The target was the Apple domain of human plasma kallikrein.

Target sequence (residues cited without a prefix): CHSKIYPGVDFGGEELNVTFVKGVNVCQETCTKMIRCQFFTYSLLPEDCKEEKCKCFLRLSMDGSPTRIAYGTQGSSGYSLRLC

Starting antibody Fv (heavy chain H: and light chain L:, each numbered sequentially): VH: EVQLVESGGGLVQPGGSLRLSCAASGFTFSDYYMNWVRQAPGKGLEWVGEIRPKSVKYTTHYAESVKGRFTISRDDSKNSLYLQMNSLKTEDTAVYYCARFNDPVIDDDDEDYQKMPWGQGTTVTVSS VL: DIVMTQTPLSLSVTPGQPASISCKSSQSKPRINWSLYLNWVLQKPGQSPQRLIYEASNRVSGVPDRFSGSGSGTDFTLKISRVEAEDVGVYYCMQSYFHLTFGQGTKLEIK

Structure prediction before any mutation:
């Protein structure tokens, strides 16, 4: 089960949707509710945030793993809990 | 009630162009991925392409057989999906369906999320 | 890139007898639970396609319980326990993970 949230990490992939949510745990819940979403990134960049809500990038890839992982980013990433 | 109605089919010569429309009603069109699927006479279903919602910048994807020749677009204010077909070939002859795939990206209530709404289809014939 | 292969491509069945259709995927990425994206679609003569089964084994509301789906990984099966005249048409497996991919279809006819 991949429930861990990875601070400072961006999980790259094909974008299924982008929504504004209040917190990384809500972003993970949103990905979990989306049957195709495999992983997500919750951005804390100022341009991605509005009134305590920030962009939640909901993503997949052909093999289910991030196609690119960037470190030292402003945000957090994780996996769908559906994989549990 | 969810409804999808295709239009714009007809007879066209090879190398010609045609624009198909799909009018949607009964759901929040702007929230959904939309697809074009075609069926050549006597053949099976073939995915043509998709267009995604505004939240992911209306990104499109196409089957290799139509890439570069077909363009999918949408007008969310008119609840309409379009397929612009250029450089048509005889192998493009088919019934063209628009389909809303029940993608859980969309927070739509009720039992019809299990269904995959399809239109009735519009026929495109590419012949000399 | 993903190919969905159905067998048989044609069935002729006496009413009341069972039918079984196989669908095999060329993709086997073990990290992905492919059953979540496996669908069965029926196109009756002269009609638009309609989904019968989603997530490999779940019947769409209103689909008779004589239809059942099973399978996992790369191998999936649709069974009809007792074929009726209204079941004629072409059955497609369809995966919906990255984008839609259809099998070739299986034409079901009544003897």
């Amino acid at each position: 089960c991949h429930s861990k949230i990875y601070p400072g990490v961006d999980f790259g992939g094909e974008e299924l949707n982008v929504t504004f949510v209040k917190g990384v745990n809500v972003c993970q819940e949103t990905c979990t509710k989306m049957i195709r979403c495999q992983f997500f990134t919750y951005s804390l960049l100022p341009e991605d945030c509005k009134e305590e809500k920030c962009k939640c990038f909901l993503r997949l890839s052909m093999d289910g793993s991030p196609t690119r992982i960037a470190y030292g980013t402003q945000g957090s990433s994780g996996y769908s809990l559906r994989l549990c | 009630e969810v409804q999808l109605v295709e239009s714009g089919g007809g007879l066209v010569q090879p190398g010609g162009s045609l624009r198909l429309s799909c009018a949607a009603s009964g759901f929040t069109f702007s929230d959904y991925y939309m697809n074009w699927v075609r069926q050549a006479p006597g053949k099976g279903l073939e995915w043509v392409g998709e267009i995604r919602p505004k939240s992911v910048k209306y990104t499109t994807h196409y089957a290799e057989s139509v890439k570069g020749r077909f363009t999918i677009s949408r007008d969310d204010s008119k609840n309409s999906l379009y397929l612009q077909m250029n450089s048509l070939k005889t192998e493009d002859t088919a019934v063209y369906y628009c389909a809303r795939f029940n993608d859980p990206v969309i927070d739509d209530d009720d039992e019809d999320y299990q269904k995959m709404p399809w239109g009735q289809g519009t026929t495109v014939t590419v012949s000399s | 890139d993903i190919v969905m292969t159905q067998t048989p491509l044609s069935l002729s069945v006496t009413p009341g007898q069972p039918a079984s259709i196989s669908c095999k995927s060329s993709q086997s990425k073990p990290r992905i639970n492919w059953s979540l994206y496996l669908n069965w679609v029926l196109q009756k003569p002269g009609q638009s396609p309609q989904r019968l089964i989603y997530e490999a084994s779940n019947r769409v509301s209103g689909v008779p319980d004589r239809f059942s789906g099973s399978g996992s990984g790369t191998d999936f099966t649709l069974k009809i326990s007792r074929v009726e005249a209204e079941d004629v048409g072409v059955y497609y497996c369809m995966q919906s993970y990255f984008h839609l991919t259809f099998g070739q279809g299986t034409k079901l006819e009544i003897k």

All structures and effects reported here were computed by modelling the interface, and none was measured.

## Round 1: L:Arg31

With asparagine in place of L:Arg31, the modelled complex seemed just as tightly bound, and the starting design remained the parent. Arginine had lain along Gly64 and Ser65, hydrogen-bonding to Ser65 and the Gly64 backbone. Asparagine kept the Ser65 bond and reached the Asp63 backbone instead, apparently an even exchange.

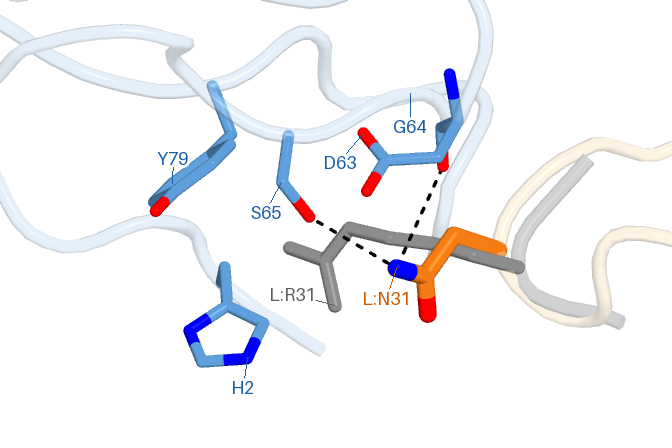
Asparagine (orange) in place of L:Arg31 (gray), with target residues including Asp63, Gly64 and Ser65 in blue. The close-ups each come from a single predicted structure, whose polar contacts are dashed; the text follows the consensus of the predictions, so the two can differ.

## Round 2: H:Pro53

Carrying isoleucine in place of H:Pro53, the complex was predicted to be more stable, and this variant became the parent. Proline had made no consistent target contact, and isoleucine only grazed Leu16 and Asn17. These contacts hardly explained the gain, which may have reflected a freer CDR-H2 backbone.

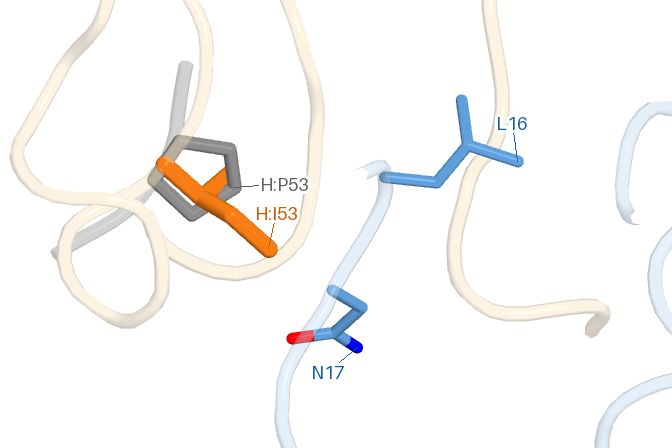
Isoleucine in place of H:Pro53, with target Leu16 and Asn17.

## Round 3: L:Asn33

Predicted binding with tyrosine in place of L:Asn33 remained comparable, so the parent was kept. The ring rested against Leu83, which asparagine had only brushed. Contacts elsewhere were both gained and lost, and the added hydrophobic contact brought no net benefit.

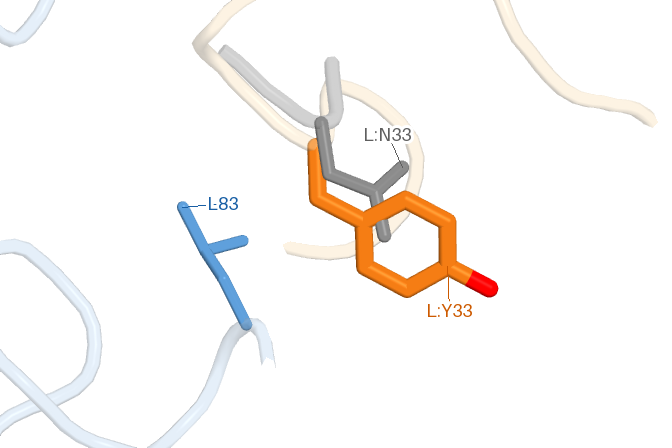
Tyrosine in place of L:Asn33, with target Leu83.

## Round 4: CDR-H3, CDR-L1 and CDR-L3

With aspartate in place of H:Asn102, threonine in place of H:Pro104, and leucine in place of both L:Gln27 and L:Tyr97, the modelled complex seemed more loosely bound. The set was dropped.

L:Leu97 kept its backbone bond to Arg36 and its contact with Leu60, but lacked tyrosine's reach to Gln38, Ser61 and Met62. H:Asp102 lost asparagine's contact with Arg36, while H:Thr104 settled against Leu16 and Met34. Removing the aromatic ring was a plausible cause, though it was not tested alone.

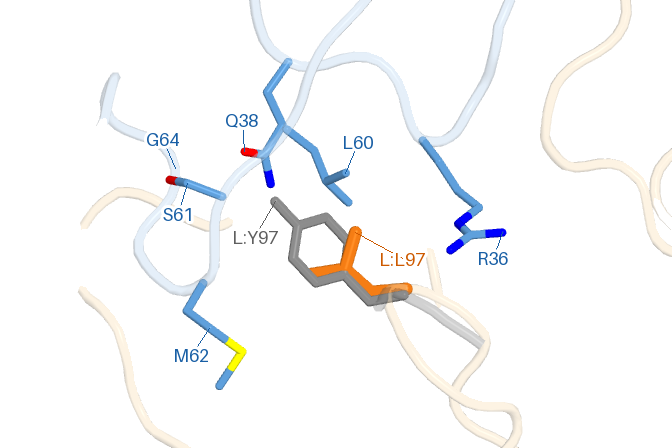
Leucine in place of L:Tyr97, with target Arg36, Gln38, Leu60, Ser61 and Met62.

## Round 5: H:Arg52

Carrying lysine in place of H:Arg52, the predicted complex appeared more stable than the parent, and the replacement was carried forward. Lysine preserved the salt bridge to Glu14, although a hydrogen bond to the Glu15 backbone was absent from this model. Its charge no longer sat close to Arg36, so reduced repulsion may have contributed.

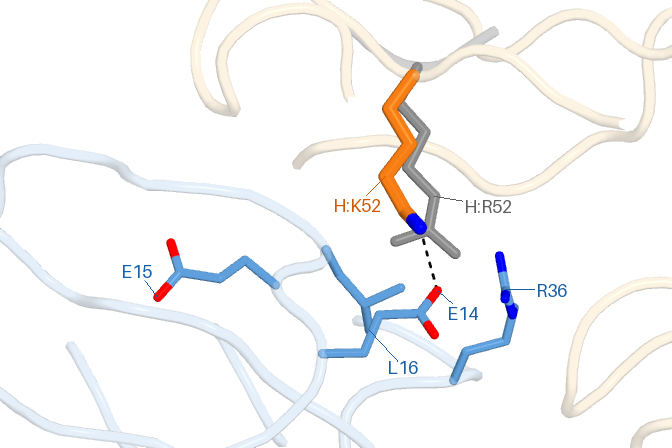
Lysine in place of H:Arg52, with target Glu14, Glu15, Leu16 and Arg36.

## Round 6: CDR-L1 and CDR-L3

With tyrosine in place of L:Lys29, histidine in place of L:Arg31, serine in place of L:Ile32 and isoleucine in place of L:His99, computed binding remained comparable. The parent stood.

L:Tyr29 added contact with Met62, but L:His31 and L:Ser32 largely withdrew from the loop around Gly64, and L:Ile99 could not keep histidine's bond to Glu14. New bonds from H:Asp103 to the Ile35 and Arg36 backbone may have compensated.

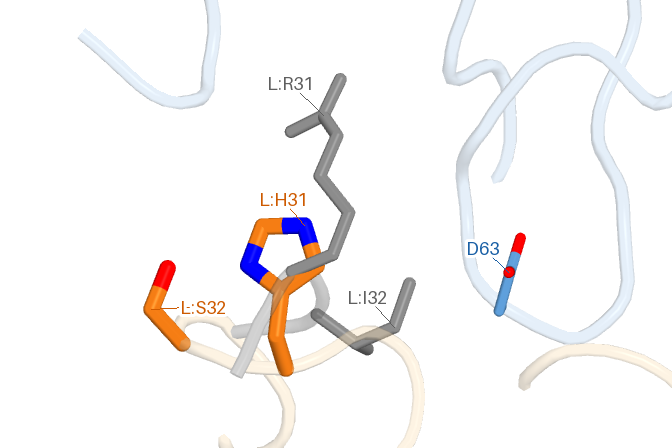
Histidine in place of L:Arg31 and serine in place of L:Ile32 near target Asp63, with the old binder overlaid on the new pose.

## Round 7: L:Arg31

With asparagine in place of L:Arg31, now in the updated parent, the modelled complex again seemed just as tightly bound, and the change was not kept. Contact with Gly64 gave way to a hydrogen bond to the Asp63 backbone. As in round 1, this site did not appear to need a positive charge.

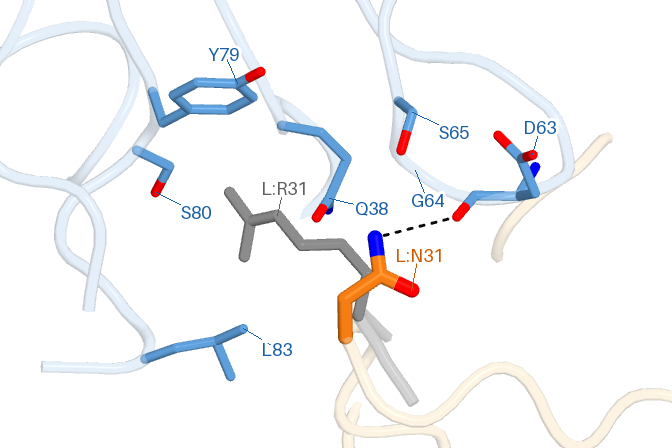
Asparagine in place of L:Arg31, with target Asp63, Gly64, Ser65 and Tyr79.

## Round 8: H:Pro104

Carrying tryptophan in place of H:Pro104, the predicted complex appeared as stable as the parent, which was retained. Proline had only skimmed Met34, whereas the indole covered Thr30, Lys33 and Met34 at the end of a target helix. Light-chain contacts with Ile35, Arg36 and Ser61 were lost, possibly offsetting the larger surface.

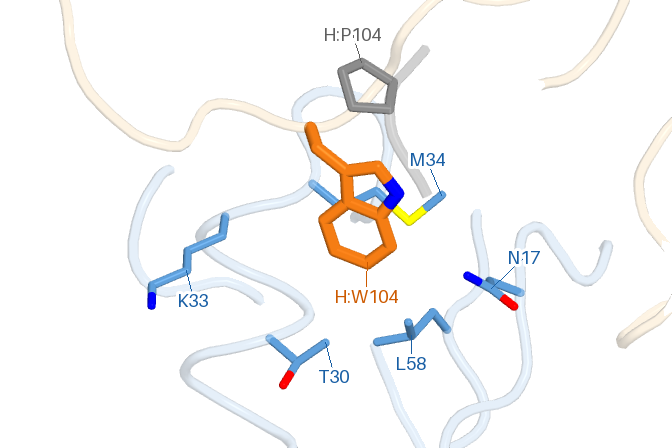
Tryptophan in place of H:Pro104, with target Thr30, Lys33 and Met34.

## Round 9: H:Ser55

Predicted binding with glutamine in place of H:Ser55 was about the same, and the parent stood. Serine's hydrogen bond to Asn17 disappeared, and the longer side chain made only glancing contact with Asn17 and Val18. Either that bond mattered little, or a new one from L:Gln27 to the Met62 backbone balanced it.

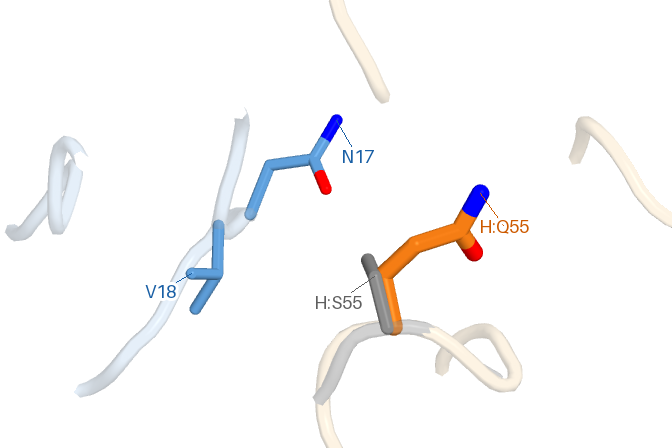
Glutamine in place of H:Ser55, with target Asn17 and Val18.

## Round 10: CDR-H2, CDR-H3, CDR-L1 and CDR-L3

With leucine in place of H:Val56, tyrosine in place of both H:Asp103 and L:Phe98, and methionine in place of L:Arg31, the modelled complex seemed far more loosely bound. None was kept.

H:Tyr103 lay against Ile35 and Arg36 but could not form aspartate's salt bridge to Arg36. The other replacements preserved or extended their contacts. This pointed to the lost charge pair, although the combined change could not establish it.

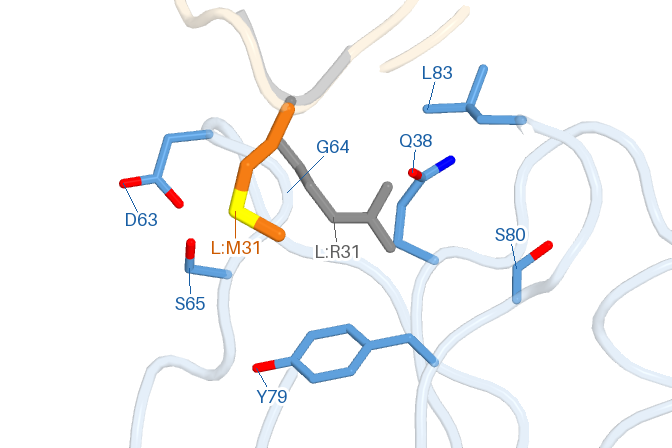
Methionine in place of L:Arg31, with target Gly64, Ser65 and Tyr79.

## Round 11: CDR-H2, CDR-H3, CDR-L1 and CDR-L3

Carrying threonine in place of H:Ser55, tryptophan in place of H:Pro104, aspartate in place of L:Asn33 and histidine in place of L:Phe98, the complex was predicted to be slightly more stable. All four passed into the new parent.

L:His98 gave up phenylalanine's contacts with Leu60 and Ser61, stayed against Met62 and hydrogen-bonded to Glu14. H:Thr55 kept the Asn17 bond, and L:Asp33 made no lasting contact. H:Trp104 again covered the helix end, and the neighbouring CDR-H3 backbone paired with that of Lys33 and Ile35. Since tryptophan alone had been neutral, the gain probably involved the other replacements.

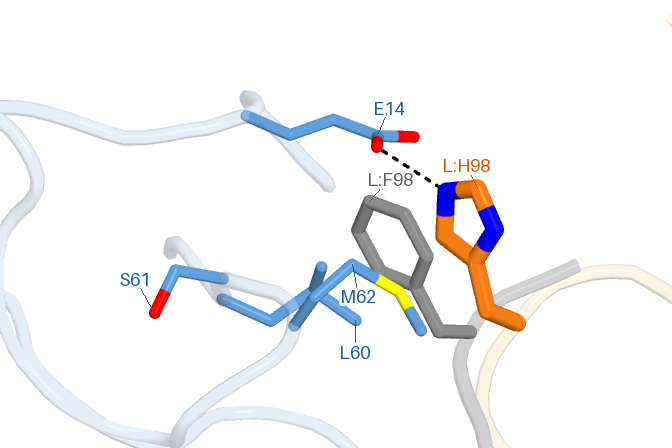
Histidine in place of L:Phe98, with target Glu14, Leu60, Ser61 and Met62.

## Round 12: H:Tyr58

Computed binding with serine in place of H:Tyr58 remained comparable, and tyrosine was kept. Neither side chain engaged the target consistently, which probably explained the tolerance.

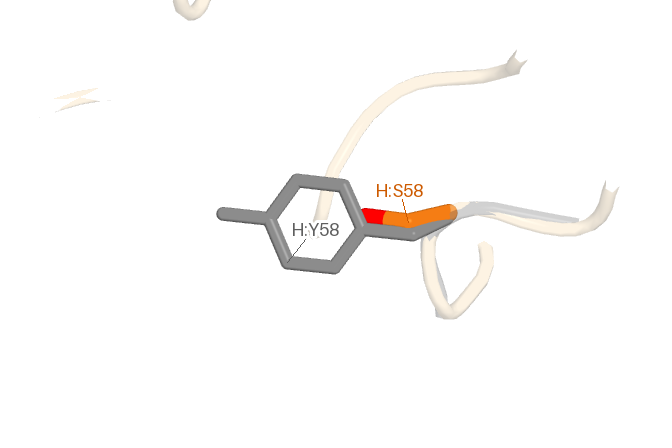
Serine in place of H:Tyr58, with no target residue near enough to be drawn.

## Round 13: L:His98

With phenylalanine back in place of L:His98, the modelled complex seemed more loosely bound, so histidine stayed. Phenylalanine still met Met62 but could not hydrogen-bond to Glu14, which bonded to H:His61 instead. H:Trp104 also lost Thr30 and Lys33. This single reversion showed that histidine contributed in this parent, plausibly because its polar ring suited both the carboxylate and the methionine.

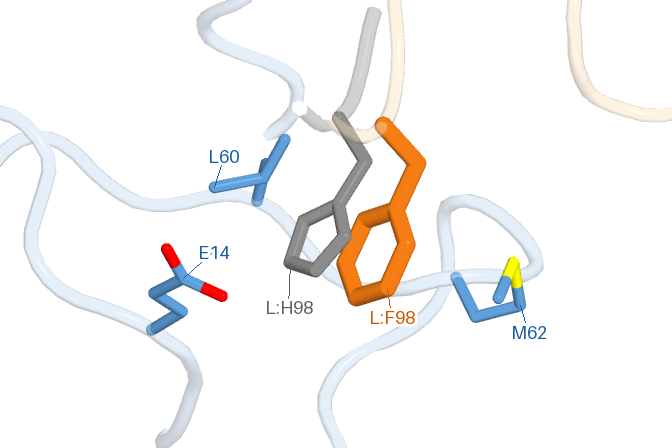
Phenylalanine in place of L:His98, with target Glu14, Leu60 and Met62.

## Round 14: CDR-H1, CDR-H3 and CDR-L1

Carrying glutamate in place of H:Tyr33, tryptophan in place of both H:Tyr113 and L:Lys29, and glutamine in place of L:Arg31, the predicted complex appeared as stable as the parent. The set was not adopted.

H:Glu33 traded tyrosine's hold on Leu16 for a salt bridge to Arg36. H:Trp113 lost Ile35, L:Trp29 added Met62, and L:Gln31 preserved the Ser65 bond. Gains and losses may have cancelled.

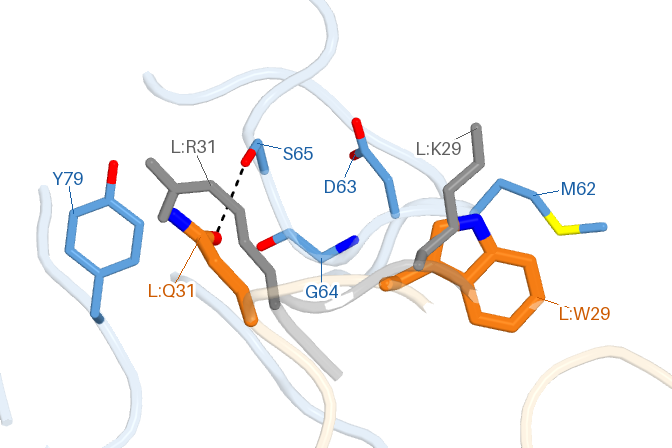
Glutamine in place of L:Arg31 and tryptophan in place of L:Lys29, with target Met62 through Ser65.

## Round 15: CDR-H2 and CDR-L1

With leucine in place of H:Thr55, phenylalanine in place of L:Gln27, serine in place of L:Arg31 and isoleucine in place of L:Trp34, predicted binding probably deteriorated. The parent was retained.

H:Leu55 exchanged the Asn17 hydrogen bond for contact with Val18, and L:Ser31 bonded to the Asp63 backbone instead of Ser65. L:Phe27 reached Met62, while L:Ile34 lost tryptophan's faint contact there. No single cause stood out.

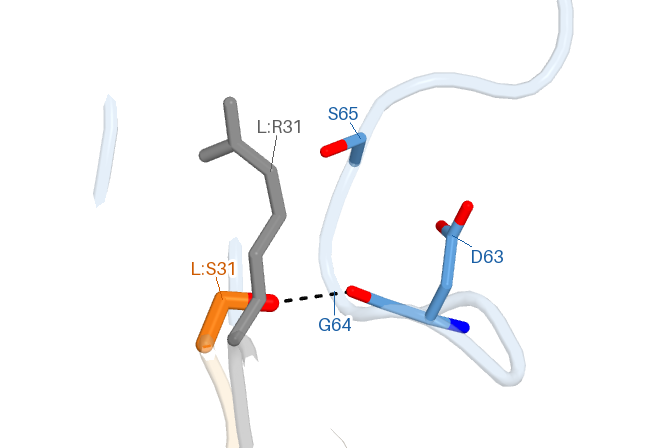
Serine in place of L:Arg31, with target Asp63, Gly64 and Ser65.

## Round 16: Heavy-chain CDRs and CDR-L3

With serine in place of H:Tyr33, proline in place of H:Ile53, leucine in place of H:Trp104 and phenylalanine in place of L:His98, the modelled complex seemed more loosely bound. The set was discarded.

H:Ser33 lost Leu16, H:Leu104 reached only Lys33, and L:Phe98 lacked the Glu14 bond. H:Pro53 and L:Phe98 had each been less favorable in single comparisons, making them likely contributors.

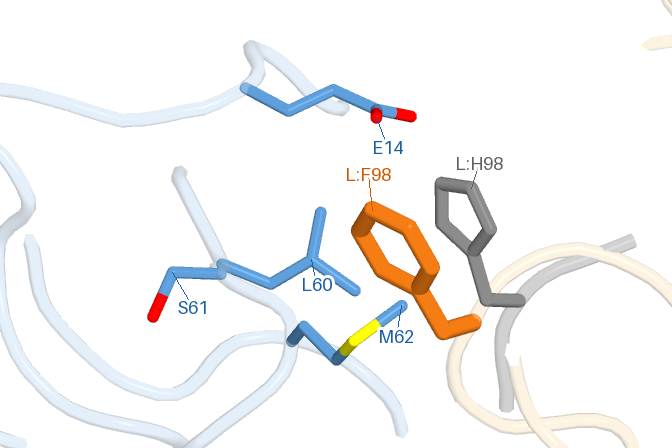
Phenylalanine in place of L:His98, with target Glu14, Leu60, Ser61 and Met62.

## Round 17: H:Tyr33

Carrying only serine in place of H:Tyr33, the predicted complex appeared as stable as the parent, which was kept. Tyrosine's contact with Leu16 and its bond to that backbone vanished, but H:Lys52 met Leu16 and H:Glu50 formed a salt bridge to Arg36, perhaps in compensation. Serine alone was therefore unlikely to explain round 16.

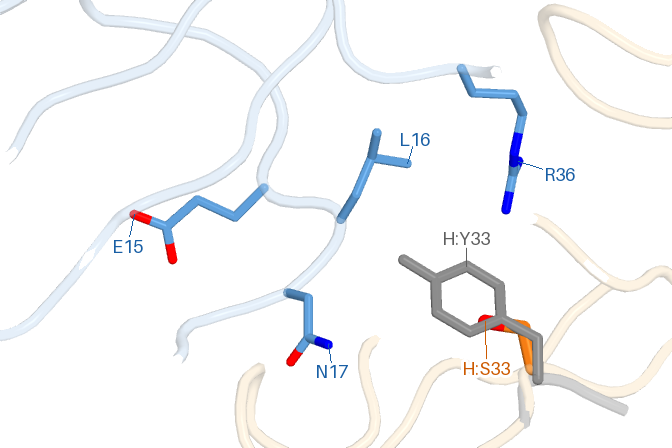
Serine in place of H:Tyr33, with target Glu15, Leu16, Asn17 and Arg36.

## Final design and target preferences

The round 11 variant was the best overall and was predicted to bind far better than the start. It carried the replacements H:Lys52, H:Ile53, H:Thr55, H:Trp104, L:Asp33 and L:His98.

Final sequence: VH: EVQLVESGGGLVQPGGSLRLSCAASGFTFSDYYMNWVRQAPGKGLEWVGEIKIKTVKYTTHYAESVKGRFTISRDDSKNSLYLQMNSLKTEDTAVYYCARFNDWVIDDDDEDYQKMPWGQGTTVTVSS VL: DIVMTQTPLSLSVTPGQPASISCKSSQSKPRIDWSLYLNWVLQKPGQSPQRLIYEASNRVSGVPDRFSGSGSGTDFTLKISRVEAEDVGVYYCMQSYHHLTFGQGTKLEIK

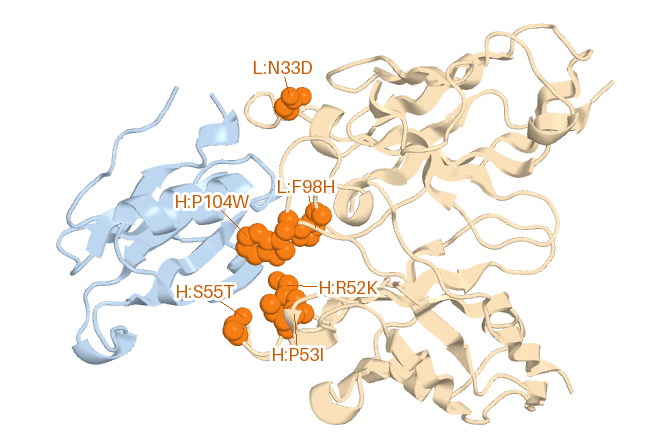
The whole final complex, with the target pale blue, the binder pale orange and side chains that differ from the start as orange spheres.

The predictions favored a binder that complemented both Glu14 and Arg36. Glu14 was best served by lysine at H:52 and histidine at L:98, each supported by a single replacement. Isoleucine was also preferred to proline at H:53, despite little direct contact. An acidic H:103 paired with Arg36 and a tyrosine at L:97 spanning Gln38, Leu60 and Ser61 appeared important, though that evidence came from combined changes.

Around this core, L:Tyr37 and CDR-H3 held the Lys33 to Arg36 segment through nonpolar contact and bonds to its backbone. Tryptophan at H:104 and a small hydroxyl residue at H:55 fitted well without proving necessary, and H:33, H:58 and L:31 tolerated substitution. Extra aromatic surface alone gave no predicted gain. The models argued against proline at H:53, phenylalanine at L:98, and combinations that removed the H:103 charge or the L:97 ring.